Side-chain swaps in a nanobody against a Rubrivivax lysozyme inhibitor domain

A valine set among arginines, a small nonpolar spot on a highly charged strand, marked the site addressed in this run. The target was a C-type lysozyme inhibitor domain-containing protein from Rubrivivax, and the binder was a nanobody. All structures and outcomes here were computed, with no binding measurement behind them.

Target sequence: MKRLVFFAPVAATACAAPTVDEIHALFACDDGRTLDVVFVPERELARLAWDGDTLELPQQRTGSGYAYSNGRVGLRGKGTELQLEIGRRVPVDCREVRRKPLAER

Starting nanobody: EVQLVESGGGLVQTGGSLRLSCTASGSISSFLFMGWYRQVPGTQYELVAGIFSNGEILYEDSVKGRFTISRDNAKNTLYLQMNSLKPEDTGMYYCAGLRKNSTEPSWGQGTQVTVSS

Folding the sequences together gives this model.
Amino acid sequence: MKRLVFFAPVAATACAAPTVDEIHALFACDDGRTLDVVFVPERELARLAWDGDTLELPQQRTGSGYAYSNGRVGLRGKGTELQLEIGRRVPVDCREVRRKPLAER
Amino acid sequence: EVQLVESGGGLVQTGGSLRLSCTASGSISSFLFMGWYRQVPGTQYELVAGIFSNGEILYEDSVKGRFTISRDNAKNTLYLQMNSLKPEDTGMYYCAGLRKNSTEPSWGQGTQVTVSS
């Protein structure tokens, strides 16, 4: 049985390796929504498309995986799994369907 | 649990067309997302085209305008119409579907697409 790994490689090149400034990831969530997220590691933030706008979510400390939050909306993830946290609502489970570094080789 | 079976691959010349089909053993109307992925030789899998449960459609930039994804819920089938094929479209094409509360997508076994010069 074949398993697809959604692990997009960080751009690796020889001399002036192109920086992977942003990682674009799309998720399908259990409540039927889609999440359009851009991770920006150099700035320790994630941008989330939200109701026609963009939320900036600062990185939070975590033991494993990643966490981003502005205090009201949060993303907590590990591997291809992500939980969307909105206020005190029950977190929504989401799965990555696409990951693309924005710097192409 | 749900089985996905691809068909429609083959050898075609540059500029040609192919239509891929992915038939599910169960209802596809409950998938949160279904998509076509391809493995470009020597690289990881990339999403070629996908369709979300809300009807939103996604295409990889390199195939926009040439490929069309669609589905027929009554036939439990996902399609990929591939036009104006180029040698760089050569690869193994996989159908995948993500159901609610699944930790991993369901995958087909793949169908080979070869585009000759």

Residues are numbered sequentially along each chain, not by an antibody scheme. In the starting model, that valine, target V97, met binder F33 and F52, while binder Y37 hydrogen-bonded to its backbone. The binder's framework residues E60 and D61 formed salt bridges with target K100, and E60 also paired with target R98. CDR3 lay along target D30 and R95. Each step was made on the best design so far, called the baseline.

Step 1 was F52Y, at a CDR2 phenylalanine that rested against target A28, T34 and V97. The modelled interface deteriorated sharply, and no reliable binding arrangement emerged. Tyrosine adds only a hydroxyl, so the spot probably lacked either room or a hydrogen-bond partner for it.

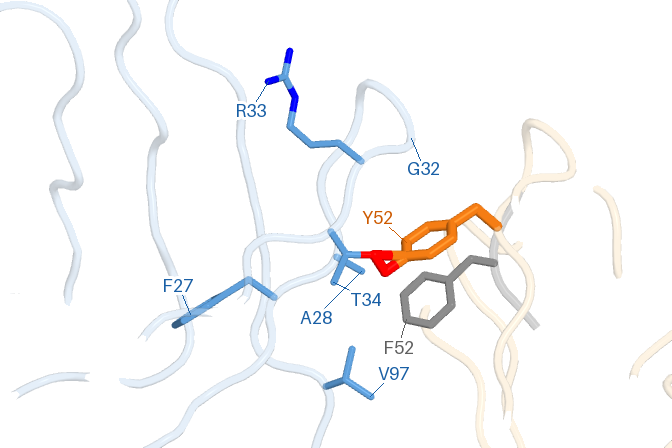
F52Y near target A28, T34 and V97, with the old side chain gray, the new one orange and target residues blue. Dashes in these pictures mark polar contacts in a single prediction; the text follows the consensus of the predictions, so the two can differ.

Step 2, L98Y, changed a CDR3 leucine that leaned on target R95. Predicted affinity increased, and the swap entered the baseline. The tyrosine kept that contact and also reached target V97, suggesting that the larger ring covered more of the strand.

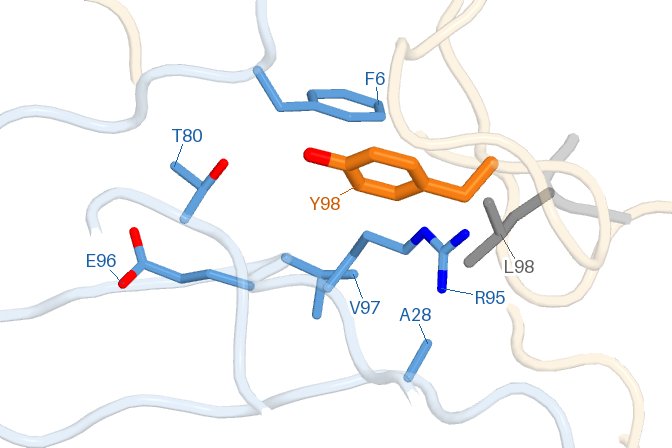
L98Y beside target R95, E96 and V97.

In step 3, Y98R replaced that tyrosine over target R95 and V97. The calculation strongly disfavored it and could not place the binder with confidence. A positive charge beside target R95 was a likely source of repulsion.

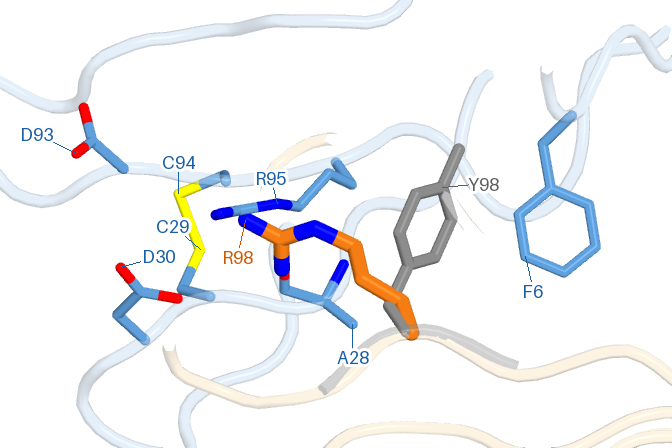
Y98R laid onto the earlier design's pose, near target D30, D93 and R95.

Step 4 made the swap L32R in CDR1, where the leucine touched target C29 and D30. The predicted effect was strongly negative, with no dependable pose. Although arginine can pair with aspartate, this position seemed to need compact nonpolar packing more than an opposite charge.

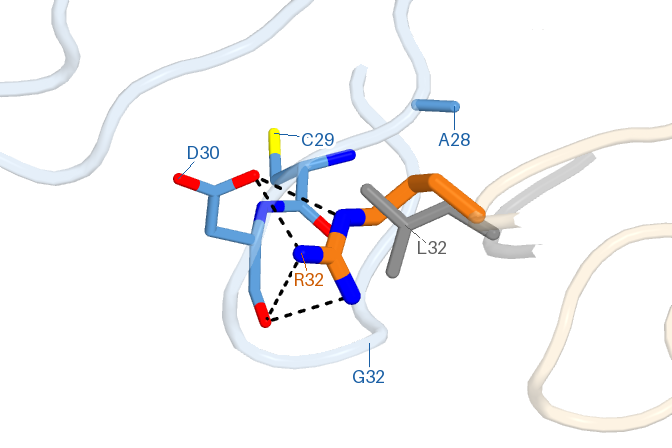
L32R with target A28, C29, D30 and G32.

Step 5 combined F33I, F52L, E104I and P105L. Both phenylalanines met target V97, and F52 also met A28 and T34, whereas binder E104 and P105 had no stable contact in this baseline. Predicted affinity decreased greatly. The binder shifted, its I33 still touching V97 but its L52 retaining only T34. Lost aromatic coverage was a plausible cause, though this step isolated no single swap.

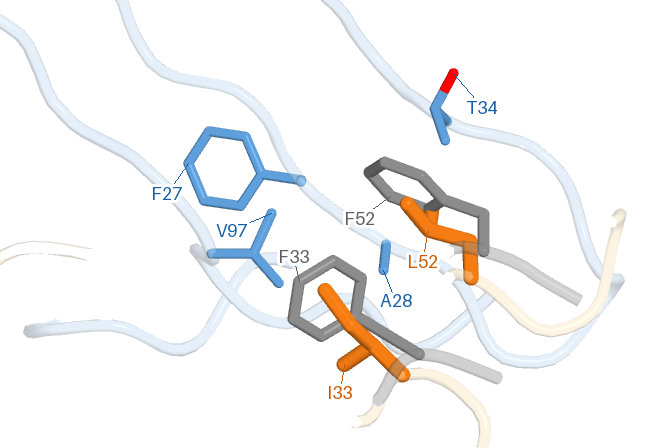
F52L and F33I near target A28, T34 and V97.

Step 6, E56I, altered a CDR2 glutamate that only grazed target T34. The modelled interface improved, and this became the baseline. Isoleucine settled against T34, perhaps suiting its methyl group better than a carboxylate had. The pose also moved: binder L32 gained target A28 and R95, binder Y37 switched its hydrogen bond from the backbone of target V97 to that of R98, and binder L47 and L58 left R98.

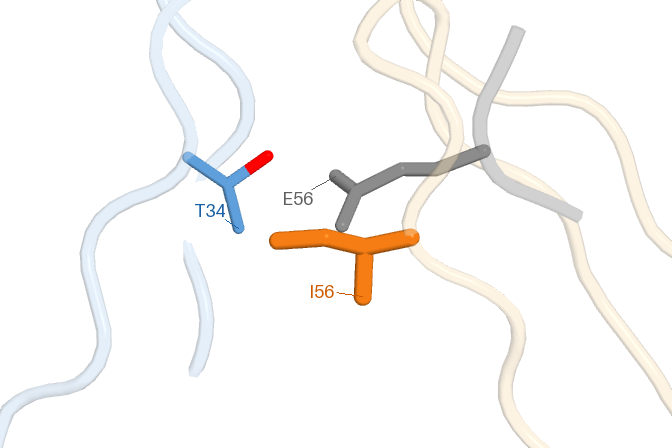
E56I next to target T34.

Step 7 tried S102A at a CDR3 serine whose backbone hydrogen-bonded to target R95. It was heavily disfavored by the calculation. That bond survived, but binder L32 lost target R95 and binder T103 lost target E81. The serine hydroxyl may have helped to shape the loop.

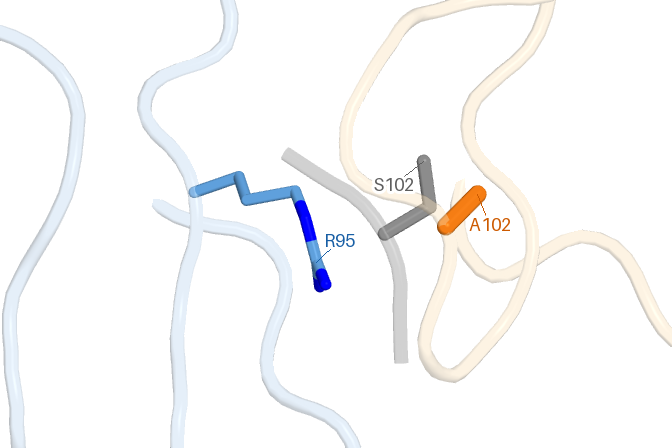
S102A beside target R95.

Step 8 brought together S53I, L58V, Y98L and N101G. Binder S53 had brushed target G32, L58 had lain against target L26, and N101 had skimmed target D30 and R95. Binder Y98 had covered target R95 and V97 and hydrogen-bonded to the backbone of E96. The predicted effect was positive, and all four swaps were carried forward.

In the shifted pose, binder I53 pressed on G32, V58 kept L26, L98 touched only R95, and the backbone of G101 hydrogen-bonded to D30. Binder Y37 returned to the backbone of target V97 and L47 to target R98, while L32 gave up its added contacts. Extra nonpolar surface and glycine's flexibility may have helped, but the gain belonged to the group and did not show that leucine surpassed tyrosine at binder position 98.

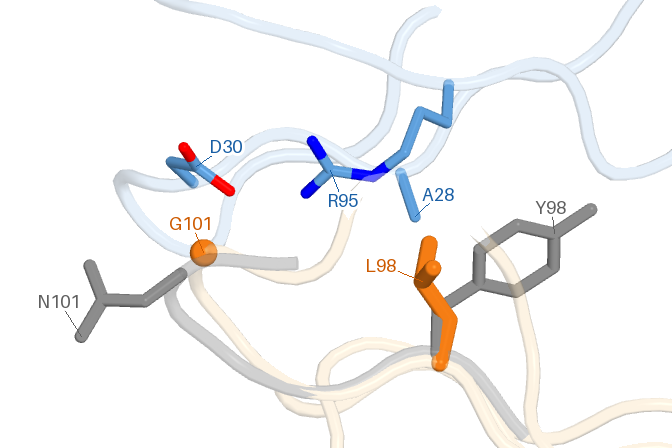
Y98L and N101G near target A28, D30 and R95, with the old binder laid onto the new pose.

Step 9 was K100H, at a binder lysine lying against target D30. Predicted affinity decreased. Histidine kept the contact and added a hydrogen bond to the D30 backbone, and the backbone of binder T103 bonded to target R95, so the contacts did not explain the decline. Losing a full positive charge near the aspartate may have mattered.

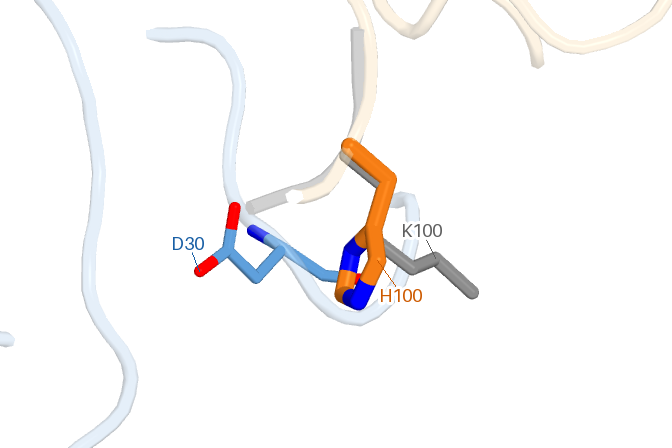
Binder swap K100H beside target D30.

In step 10, S102F replaced the serine whose backbone bonded to target R95. The modelled interface deteriorated. That bond remained, but the one between binder G101 and target D30 disappeared, again suggesting an effect on loop shape.

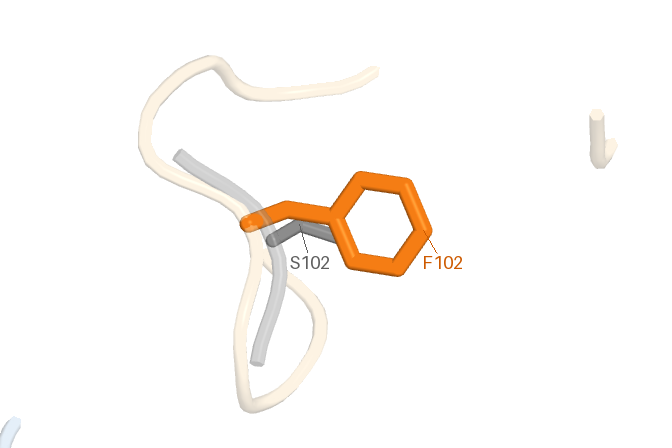
S102F with the old binder laid onto the new pose and no target residue close enough to draw.

Step 11, L98K, exchanged the leucine resting on target R95. Predicted affinity decreased steeply, and the binder found no convincing placement. As with arginine earlier, the likely problem was a positive side chain facing a positive target residue.

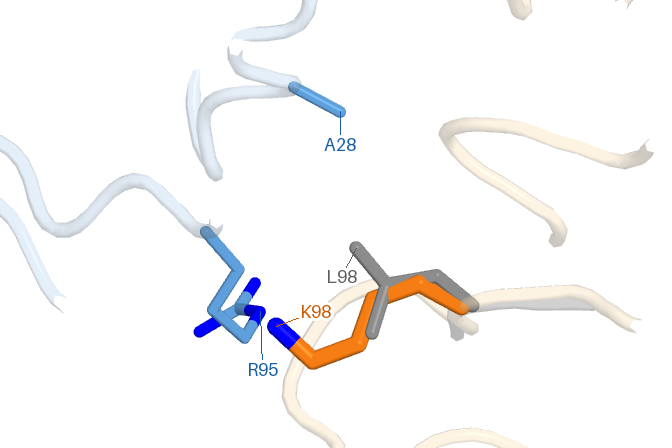
L98K laid onto the earlier design's pose, near target A28 and R95.

Step 12 made F52L alone, at a ring that by then spanned target L26, A28, T34 and V97. The predicted effect was large and negative. Leucine reached only T34, the pose moved, and binder S102 lost its bond to target R95. Together with the tyrosine result, this suggested that the patch needed a broad, flat and wholly nonpolar side chain.

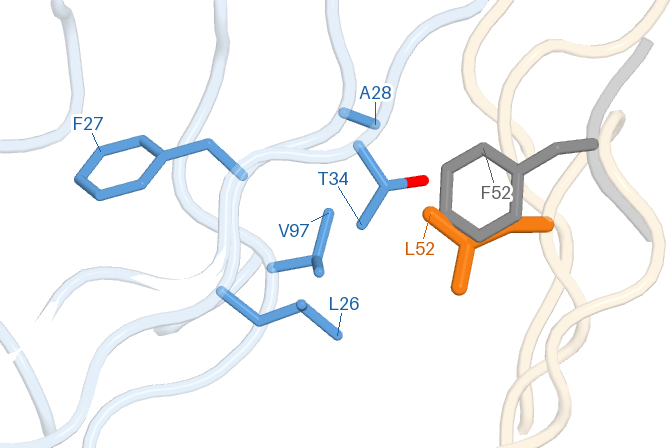
F52L among target L26, A28, T34 and V97.

Step 13 joined I53R, I56K, V58I and K100R. The old residues had contacted target G32, T34 (only lightly), L26 and D30, respectively. The set was strongly disfavored by the calculation, which gave no trustworthy pose. Long, charged side chains at formerly nonpolar CDR2 positions may have been responsible, but the effects could not be separated.

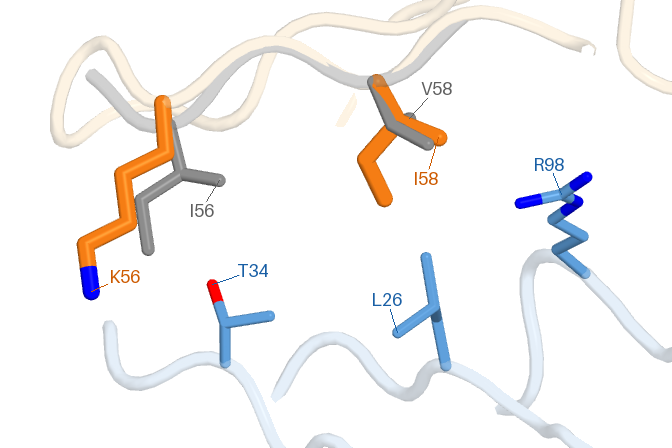
V58I and I56K laid onto the earlier design's pose, near target L26, T34 and R98.

Step 14 comprised F33V, N54K, V58L and R99W. Binder F33 had met target V97, N54 had hydrogen-bonded to target T34, V58 had touched target L26, and R99 had just reached target R95. The modelled interface deteriorated severely, leaving no credible arrangement to inspect. Removing the ring or the hydrogen bond could have contributed, as could the added charge or bulk at individual positions.

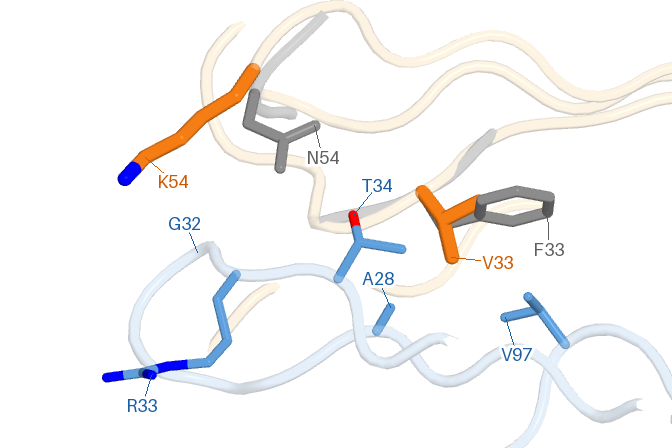
N54K and F33V laid onto the earlier design's pose, near target G32, T34 and V97.

Step 15, T103D, changed a CDR3 threonine in faint contact with target R95. There was a large decrease in predicted affinity. The aspartate's backbone bonded to R95, but no salt bridge appeared, the binder shifted, and its G101 lost the bond to target D30. The new contact probably came at the expense of the loop's overall fit.

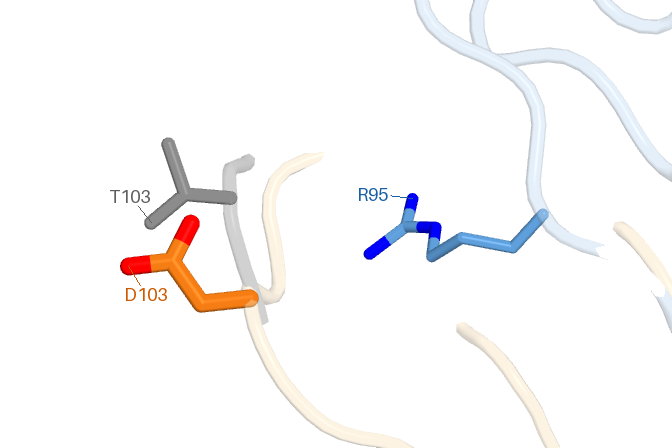
T103D next to target R95.

Step 16 was E104D, shortening a CDR3 glutamate that had no lasting contact with the target. Predicted affinity was essentially unchanged, and the baseline stayed as it was. Aspartate made no stable contact either, consistent with a conservative swap outside the interface.

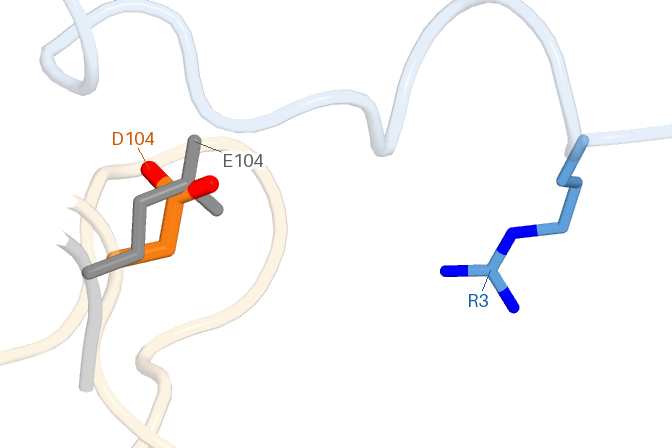
E104D with target R3.

In step 17, S102Q put glutamine in place of the serine bonded through its backbone to target R95. The calculation disfavored it. The bond persisted, so the contacts offered no explanation. Since small, aromatic and polar replacements had all fallen short, serine's combination of small size and a hydroxyl may have suited this loop.

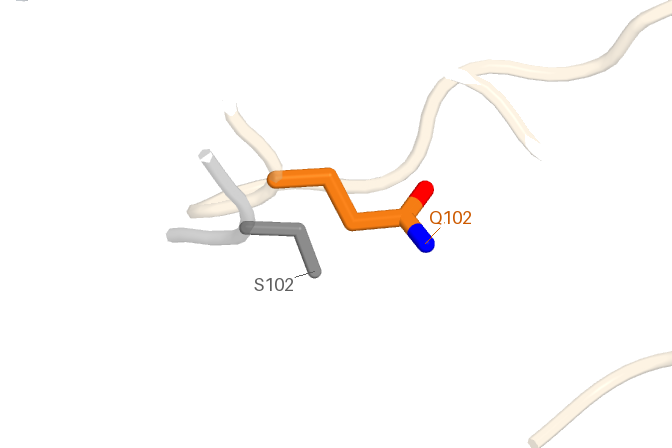
S102Q, with no target residue near enough to be shown.

The best design was therefore the one from step 8, whose modelled interface was confidently placed and greatly improved over the start. It carried S53I, E56I, L58V and N101G, with binder position 98 back at leucine.

Final nanobody: EVQLVESGGGLVQTGGSLRLSCTASGSISSFLFMGWYRQVPGTQYELVAGIFINGIIVYEDSVKGRFTISRDNAKNTLYLQMNSLKPEDTGMYYCAGLRKGSTEPSWGQGTQVTVSS

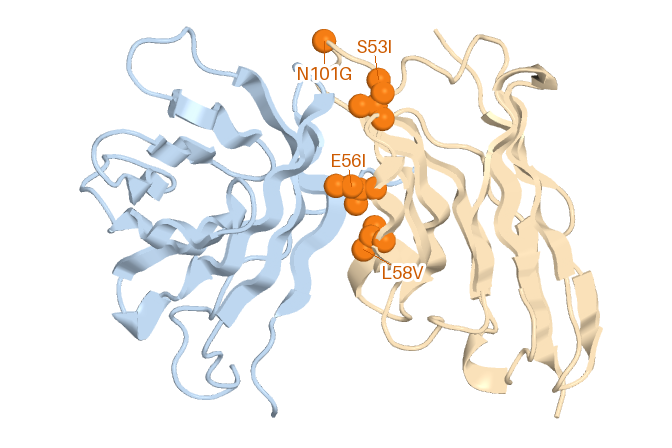
The whole final complex, with the target pale blue, the binder pale orange and side chains that differ from the start as orange spheres.

For this target, the predictions favored a nonpolar core built on binder F52 over target L26, A28, T34 and V97, with F33 also on V97 and L32 against target C29 and D30. Isoleucine was preferred to glutamate at binder position 56, while I53, V58 and G101 were supported only as part of a group. Polar contacts surrounded that core: binder N54 with target T34, binder Y37 with the V97 backbone, and binder E60 and D61 with the basic patch of target R98 and K100, although none was tested alone. In CDR3, the predictions favored uncharged leucine or tyrosine at position 98 against target R95, lysine at 100 beside target D30, serine at 102 and threonine over aspartate at 103. They argued against positive charge at binder positions 32 and 98, against shrinking F52 or giving it a hydroxyl, and against treating an extra hydrogen bond as sufficient evidence of a better interface.